User: What surface of the transcription antitermination factor NusG, from Bacteroidia, does this nanobody cover?

Target: MEKQQQSRWYALYTRSRAEKKVYTQLKEMGIEVYLPLRRELRQWSDRKKWIEVPVISSYVFVNIIPRQYRDVFNANGVVAYVSHKGQAVPIPDHEIEAMRRTVENQFNFSVEAECLRKGEKVTISSGPLKGIEGEVEEVQGSKKLYIRISHIGYMLVLNMDEVIKQTNE

Starting nanobody: QVQLQESGGGLVQAGGSLRLSCAASGYTSGIILEGWYRQAPGKEREFVAAIIDSGHTNYADSVKGRFTISRDNAKNTVYLQMNSLKPEDTAVYYCAAFVVEDDLPYLYWGQGTQVTVSS

Modelled complex:
Amino acid sequence: MEKQQQSRWYALYTRSRAEKKVYTQLKEMGIEVYLPLRRELRQWSDRKKWIEVPVISSYVFVNIIPRQYRDVFNANGVVAYVSHKGQAVPIPDHEIEAMRRTVENQFNFSVEAECLRKGEKVTISSGPLKGIEGEVEEVQGSKKLYIRISHIGYMLVLNMDEVIKQTNE
Amino acid sequence: QVQLQESGGGLVQAGGSLRLSCAASGYTSGIILEGWYRQAPGKEREFVAAIIDSGHTNYADSVKGRFTISRDNAKNTVYLQMNSLKPEDTAVYYCAAFVVEDDLPYLYWGQGTQVTVSS
Repeated sequence: MEKQQQSRWYALYTRSRAEKKVYTQLKEMGIEVYLPLRRELRQWSDRKKWIEVPVISSYVFVNIIPRQYRDVFNANGVVAYVSHKGQAVPIPDHEIEAMRRTVENQFNFSVEAECLRKGEKVTISSGPLKGIEGEVEEVQGSKKLYIRISHIGYMLVLNMDEVIKQTNE
Repeated sequence: QVQLQESGGGLVQAGGSLRLSCAASGYTSGIILEGWYRQAPGKEREFVAAIIDSGHTNYADSVKGRFTISRDNAKNTVYLQMNSLKPEDTAVYYCAAFVVEDDLPYLYWGQGTQVTVSS
């Protein structure tokens, strides 16, 4: 009898500011979970402090099999599966990997809602982002690399000069 | 296929109470979560409360302590008891369910019921 359950990545909506607590609870349940975080410098009343904040607010990612679909809701703060057109959207591994490599290699980037662009399609040929597909467009005298995370409706926007610099090491 | 039908909306004065009902029919055995979401004019739909088939519940912070979600399994009906209502609770309230079909989770919505809280 063949194995009938395939693991898939899904995005979970969480309550605001509950992302880290959701991550911890899911991890303690033995669920494979990813929460992309980046450091931000925040102004407190009398000083600045580095904090880690979610790259995409209110999202936590899980790699789960069908038996685990209901288990995620046992974590306090999980609201829903991110869905499009009436279906929770399985996320391809390459989109998760694009986020992971962008975050873990400390690229400067912004996160924007996905929109149409006129940029030239490229595949990065070397360096920490090798094999990642994106679009290059010159905006206001600066070349930008757009990496689409289409299954959740976002794109990562990087300065192409920084990508080239890290590629040339 | 799951069909969800809300009822119990209406007009109520601030401080009052309403109970919303959501009756599920069709393929109800695949339901893994049922919940309530609301949408005020000009705003995005927001989470209110949810209950999973094991009985675990979650609430939005804005309604915690005032709203209670519960389930009657015999009737395939989920209730939202709304107490201490505020004008800010005015919205169309939608029942929603996640249902597993062919090893994938699907999201179904009801048609919505209007709740209006007057000051």

Advisor: It covers a helix bearing the target's Tyr69, Arg70, Phe73 and Asn74, a strand from Val79 to Tyr81, and neighbouring loops, including Gly86 to Ala88. The binder's CDR1 and CDR2 meet the helix, its framework touches the strand, and CDR3 spans helix, strand and loop. Numbering is sequential along each chain, not by an antibody scheme. All structures and binding changes here are computed, not measured.

User: What does His56Gly+Phe98Met+Leu104Thr do to the binder?

Advisor: It is expected to reduce affinity. Originally, His56 in CDR2 touches target Asn74 and hydrogen-bonds to Asn76, while in CDR3, Phe98 lies against target Ala80 and Tyr81, and Leu104 against target Arg8. The variant cannot be placed reliably, and no single edit can be blamed.

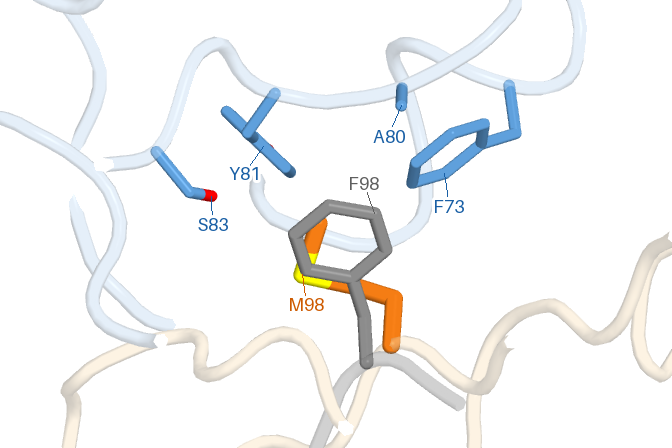
Phe98Met is shown near target Phe73, Ala80 and Tyr81, with the old side chain gray, the new one orange and target residues blue. Dashes in these pictures mark polar contacts in a single prediction; only those that persist from model to model count as bonds in the text.

User: What about Leu33His+Phe98Tyr+Leu107Phe?

Advisor: This is predicted to be very harmful. In the starting binder, Leu33 in CDR1 rests on target Phe73, and Leu107 in CDR3 meets target Ser83 and Gly86. Added polarity or bulk may disturb these contacts, but the new arrangement is uncertain.

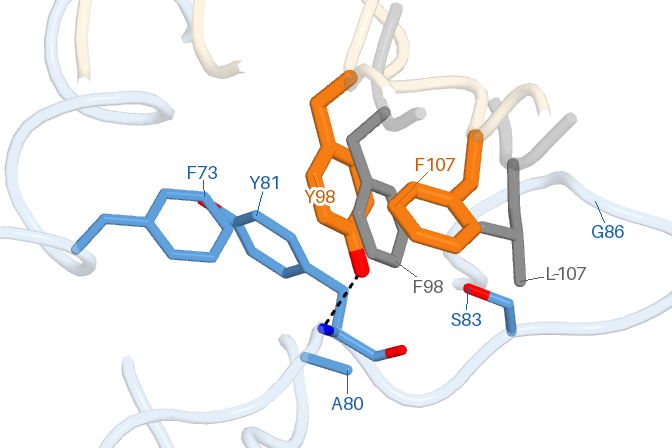
Phe98Tyr and Leu107Phe appear with target Phe73, Tyr81, Ser83 and Gly86.

User: And Asn58Ile?

Advisor: It is expected to reduce affinity. This CDR2 asparagine hydrogen-bonds to the target backbone at Gly77 and Val78. Isoleucine cannot, and its new contact with target Phe73 apparently fails to compensate.

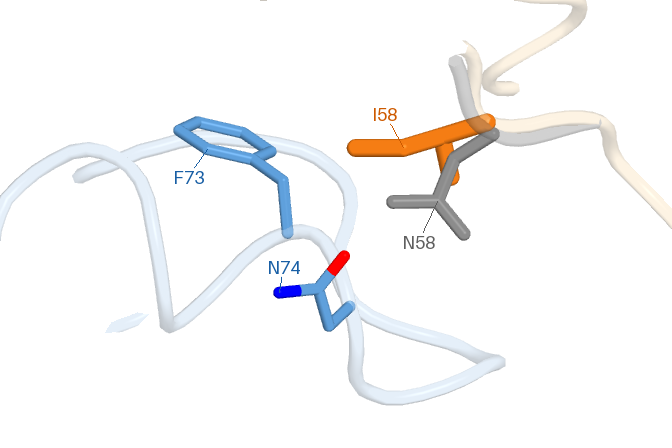
Asn58Ile is shown by target Phe73 and Asn74, with the old binder laid onto the new pose.

User: How does Phe98Asp fare?

Advisor: It is expected to reduce affinity sharply. No dependable pose emerges, but replacing a large ring with a small carboxylate probably sacrifices the nonpolar packing against target Ala80 and Tyr81.

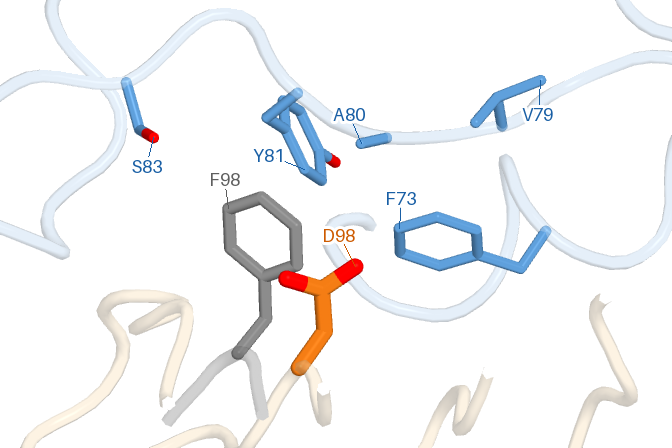
Phe98Asp appears beside target Phe73, Ala80 and Tyr81.

User: What happens with Leu33Val+Asp53Gln+Val100Ala?

Advisor: The combination is predicted to be harmful. It shortens the binder side chains touching target Phe73 and Tyr69, and removes the CDR2 charge that forms a salt bridge with target Arg70. The hold on the helix may loosen, though the variant's contacts are unresolved.

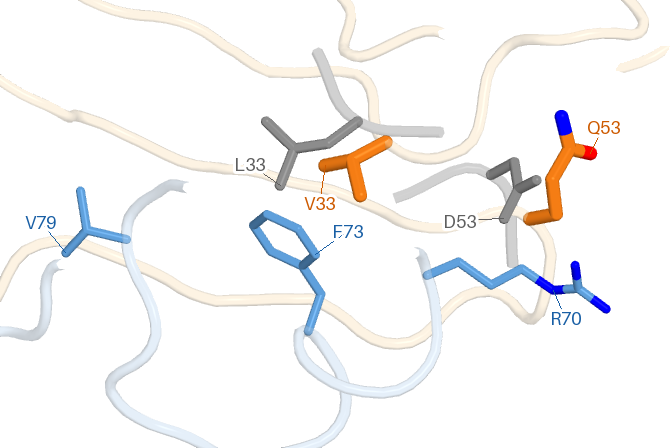
Leu33Val and Asp53Gln are drawn with target Arg70, Phe73 and Val79.

User: And His56Tyr+Phe98Asp+Pro105Ile?

Advisor: This is predicted to be very harmful. Pro105 in CDR3 originally nestles among target Tyr10, Tyr69, Tyr81 and Ala88, and the variant has no trustworthy placement. Phe98Asp alone could account for the loss, so little can be learned about the other edits.

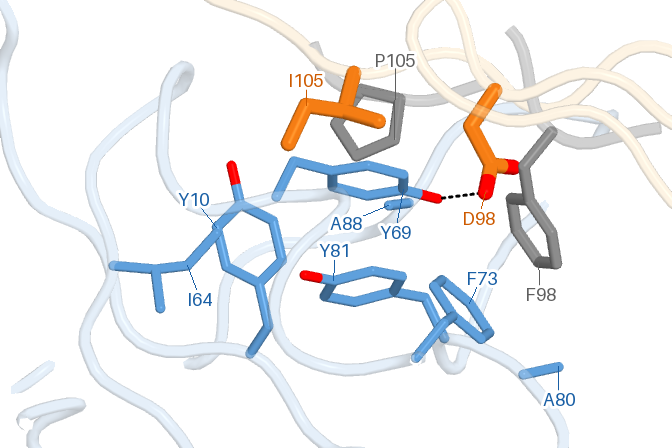
Pro105Ile and Phe98Asp are shown among target Tyr10, Tyr69, Phe73 and Tyr81.

User: What of Leu33Ser+Tyr59Arg+Leu107Phe?

Advisor: It is expected to reduce affinity greatly. Both leucines lie at the interface, while Tyr59 in CDR2 only grazes target Arg15. An arginine there might be repelled, but with combined edits and no clear pose, that is conjecture.

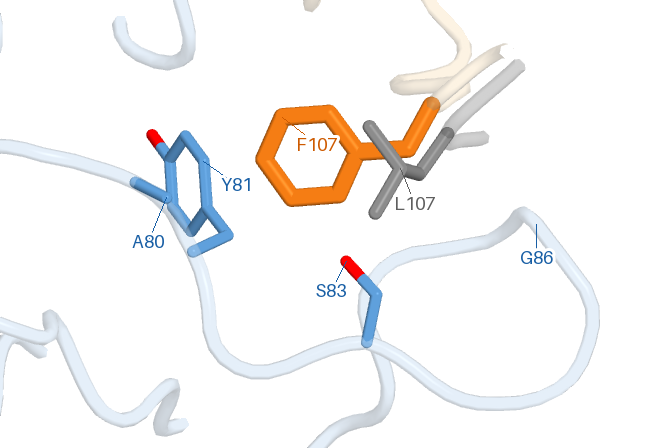
Leu107Phe appears with target Tyr81, Ser83 and Gly86.

User: What does Leu107Asp do alone?

Advisor: It is predicted to be very harmful. The leucine leans on target Ser83 and shares a backbone hydrogen bond with target Gly86. The new geometry is uncertain, but a negative charge may be costly to shield from water here.

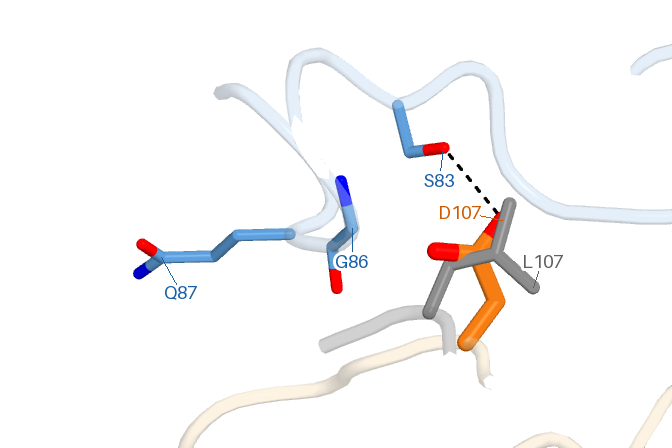
Leu107Asp is drawn beside target Ser83, Gly86 and Gln87.

User: How about Tyr106Arg?

Advisor: It is expected to enhance affinity, and replaces the starting design as the running best. The CDR3 tyrosine lies against target Gln87, whereas arginine only brushes that loop. Binder Leu104 gains contacts with target Tyr10 and Gln87, while binder Asp103 leaves target Pro66. The benefit may therefore come from CDR3 settling differently.

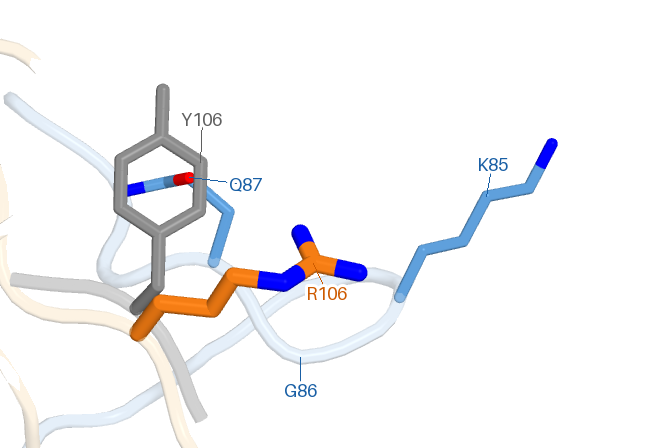
Tyr106Arg is shown with target Lys85, Gly86 and Gln87.

User: Building on that, what does Leu104Ala do?

Advisor: It is predicted to be harmful. The leucine now reaches target Tyr10, Gln87 and Pro90, but alanine keeps only Tyr10, which also loses its contact with binder Pro105. A methyl group seems too small to cover this patch.

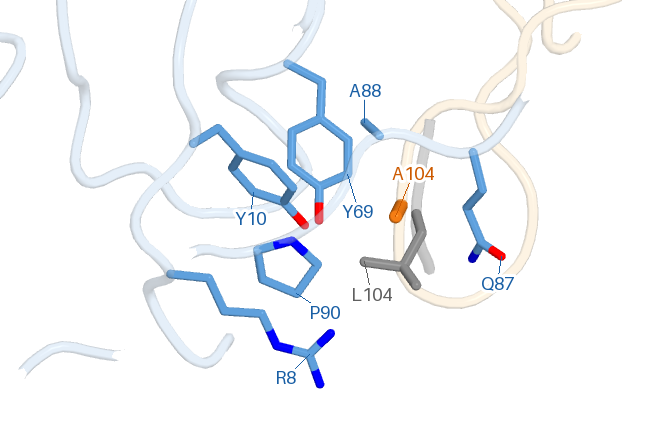
Leu104Ala appears near target Tyr10, Gln87 and Pro90.

User: And Arg106Gln?

Advisor: It is predicted to be harmless but no improvement, so arginine stays. Glutamine fits against target Gly86 and Gln87 and hydrogen-bonds to the backbone of Lys85 and Gly86, while binder Pro105 loses target Tyr10. New hydrogen bonds need not add affinity, since they replace bonds to water.

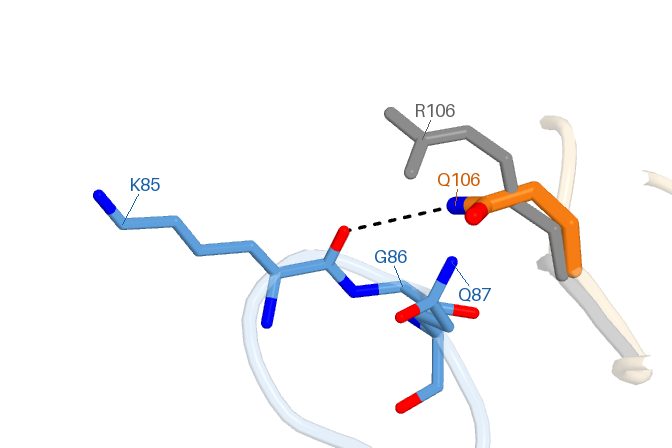
Arg106Gln is drawn with target Lys85, Gly86 and Gln87.

User: What comes of Leu33Asn?

Advisor: This edit is predicted to be helpful, and joins Tyr106Arg in the running best. Asparagine, similar in size but polar, keeps the contact with target Phe73, and the backbone of binder Tyr59 gains a hydrogen bond to target Arg15. The local contacts alone do not explain the gain.

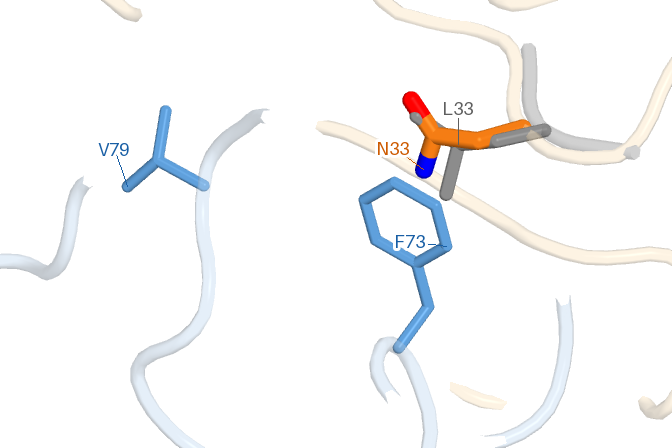
Leu33Asn is shown beside target Phe73 and Val79.

User: How does Asn58Ile behave in this background?

Advisor: It is expected to reduce affinity sharply. Isoleucine trades a hydrogen bond to the backbone of target Gly77 for contact with target Arg15. Binder Tyr59 loses its new bond, and binder His56 and Phe98 lose packing against target Asn74 and Phe73, respectively. Both results for this edit suggest that asparagine anchors CDR2.

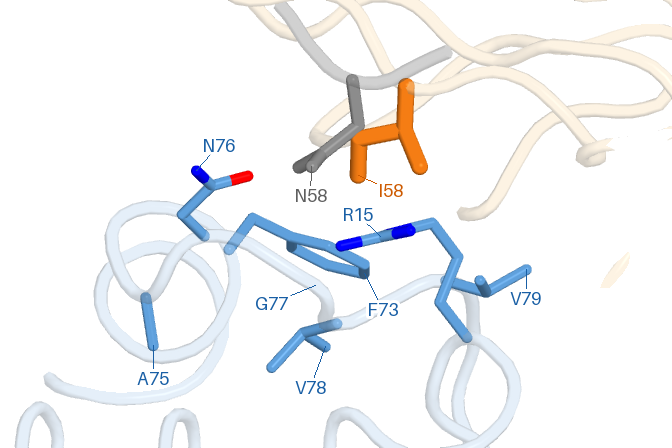
Asn58Ile appears with target Arg15, Gly77 and Val78.

User: What about Ile52Ser+Pro105Ile+Arg106Tyr?

Advisor: Together they are expected to enhance affinity, and all enter the running best. In CDR2, Ser52 gives up contact with target Phe73 to hydrogen-bond with target Asn74, as binder Ser54 now does too. Binder Ile105 keeps proline's place among the target tyrosines and its backbone bond to target Ala88. The restored Tyr106 meets target Gln87, while binder Leu104 withdraws from target Tyr10, Gln87 and Pro90. The new polar bonds or a better nonpolar fit could contribute, but neither is isolated.

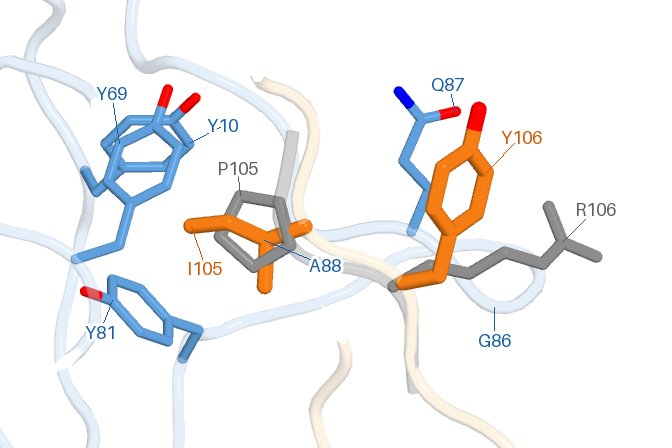
Pro105Ile and Arg106Tyr are shown among target Tyr10, Tyr69, Tyr81 and Gln87.

User: And Asn33Tyr+Tyr59His+Ile105Arg?

Advisor: This is predicted to be very harmful. It adds bulk beside target Phe73, alters a glancing contact with target Arg15, and puts a charge where isoleucine sits among the target tyrosines. That charge is a plausible culprit, but the edits come together and the pose is unreliable.

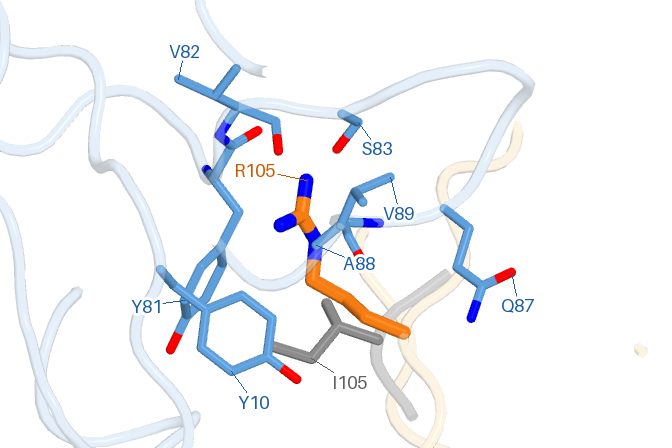
Ile105Arg appears near target Tyr10, Tyr81 and Ala88, with the variant laid onto the earlier design's pose.

User: What does Phe98Met do by itself?

Advisor: It is expected to reduce affinity greatly. The phenylalanine now spans target Phe73, Ala80 and Tyr81, and the variant has no convincing placement. Since methionine is also nonpolar, the ring's flat, rigid shape probably matters.

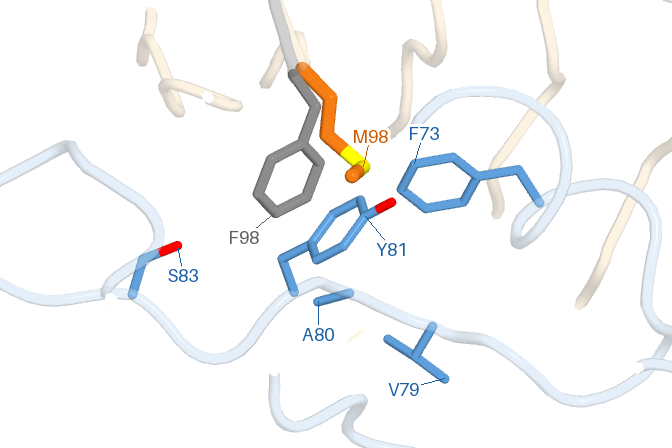
Phe98Met is drawn by target Phe73, Ala80 and Tyr81, with the variant laid onto the earlier design's pose.

User: How about Phe98Leu+Leu104Val+Tyr106His?

Advisor: The variant is predicted to be very harmful. Beforehand, binder Leu104 only skims target Tyr69 and Gln87, and binder Tyr106 rests on the latter. The new contacts are unresolved. Losing the Phe98 ring is a likely cause, though the other edits may contribute.

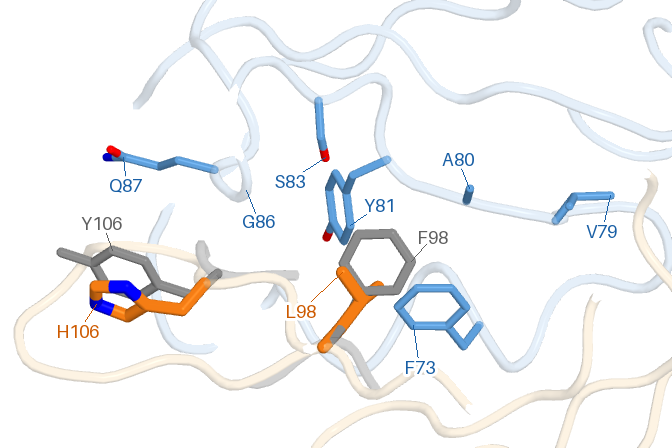
Phe98Leu and Tyr106His appear near target Phe73, Tyr81 and Gln87, with the variant laid onto the earlier design's pose.

User: And Asn33Gln+Ile105Val+Leu107Gln?

Advisor: This is expected to leave affinity about the same, so the running best stands. Binder Gln33 still touches target Phe73 and adds a hydrogen bond to the backbone of target Val79. Binder Val105 loses target Tyr10, and binder Gln107 loses packing against target Gly86, but both keep their backbone bonds. CDR2 gains contacts with target Asn76 and Val78, so gains and losses may cancel.

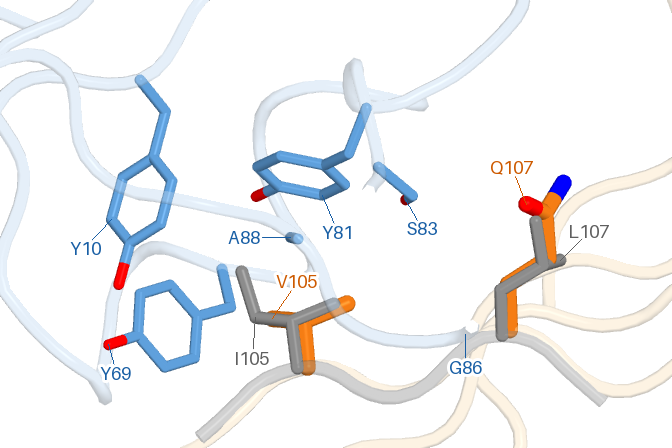
Ile105Val and Leu107Gln are shown with target Tyr10, Tyr81, Gly86 and Ala88.

User: Which design comes out best overall?

Advisor: The one carrying Leu33Asn+Ile52Ser+Pro105Ile, with position 106 back to tyrosine. These edits are expected to enhance affinity greatly over the start, and the interface is predicted with confidence.

Final nanobody: QVQLQESGGGLVQAGGSLRLSCAASGYTSGIINEGWYRQAPGKEREFVAAISDSGHTNYADSVKGRFTISRDNAKNTVYLQMNSLKPEDTAVYYCAAFVVEDDLIYLYWGQGTQVTVSS

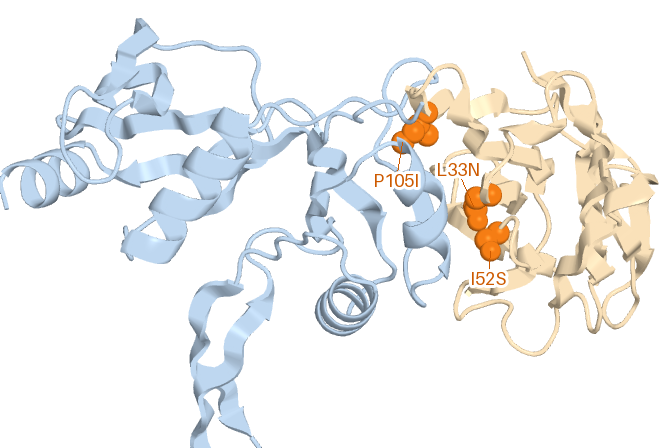
The whole final complex shows the target in pale blue, the binder in pale orange, and side chains that differ from the start as orange spheres.

User: What does this target want from a binder?

Advisor: The predictions most clearly favor phenylalanine at binder position 98, against target Phe73, Ala80 and Tyr81, and asparagine at 58, bonded to the target backbone at Gly77.

Along the helix, the favored design sets nonpolar Ile32 and Val100 against target Tyr69 and pairs Asp53 with target Arg70, though none is tested alone. Asparagine is preferred to leucine at binder position 33. Serine at 52, bonded to target Asn74, and isoleucine at 105, among the target tyrosines, are supported only as part of a combination. Binder positions 105 and 107 also hold the target's Ala88 and Gly86 through backbone hydrogen bonds, while 106 accepts several side chains.

The predictions argue against replacing binder Phe98, putting isoleucine at 58 or aspartate at 107, and trimming Leu104 while it is well packed. Less certainly, they also disfavor a charge at 105.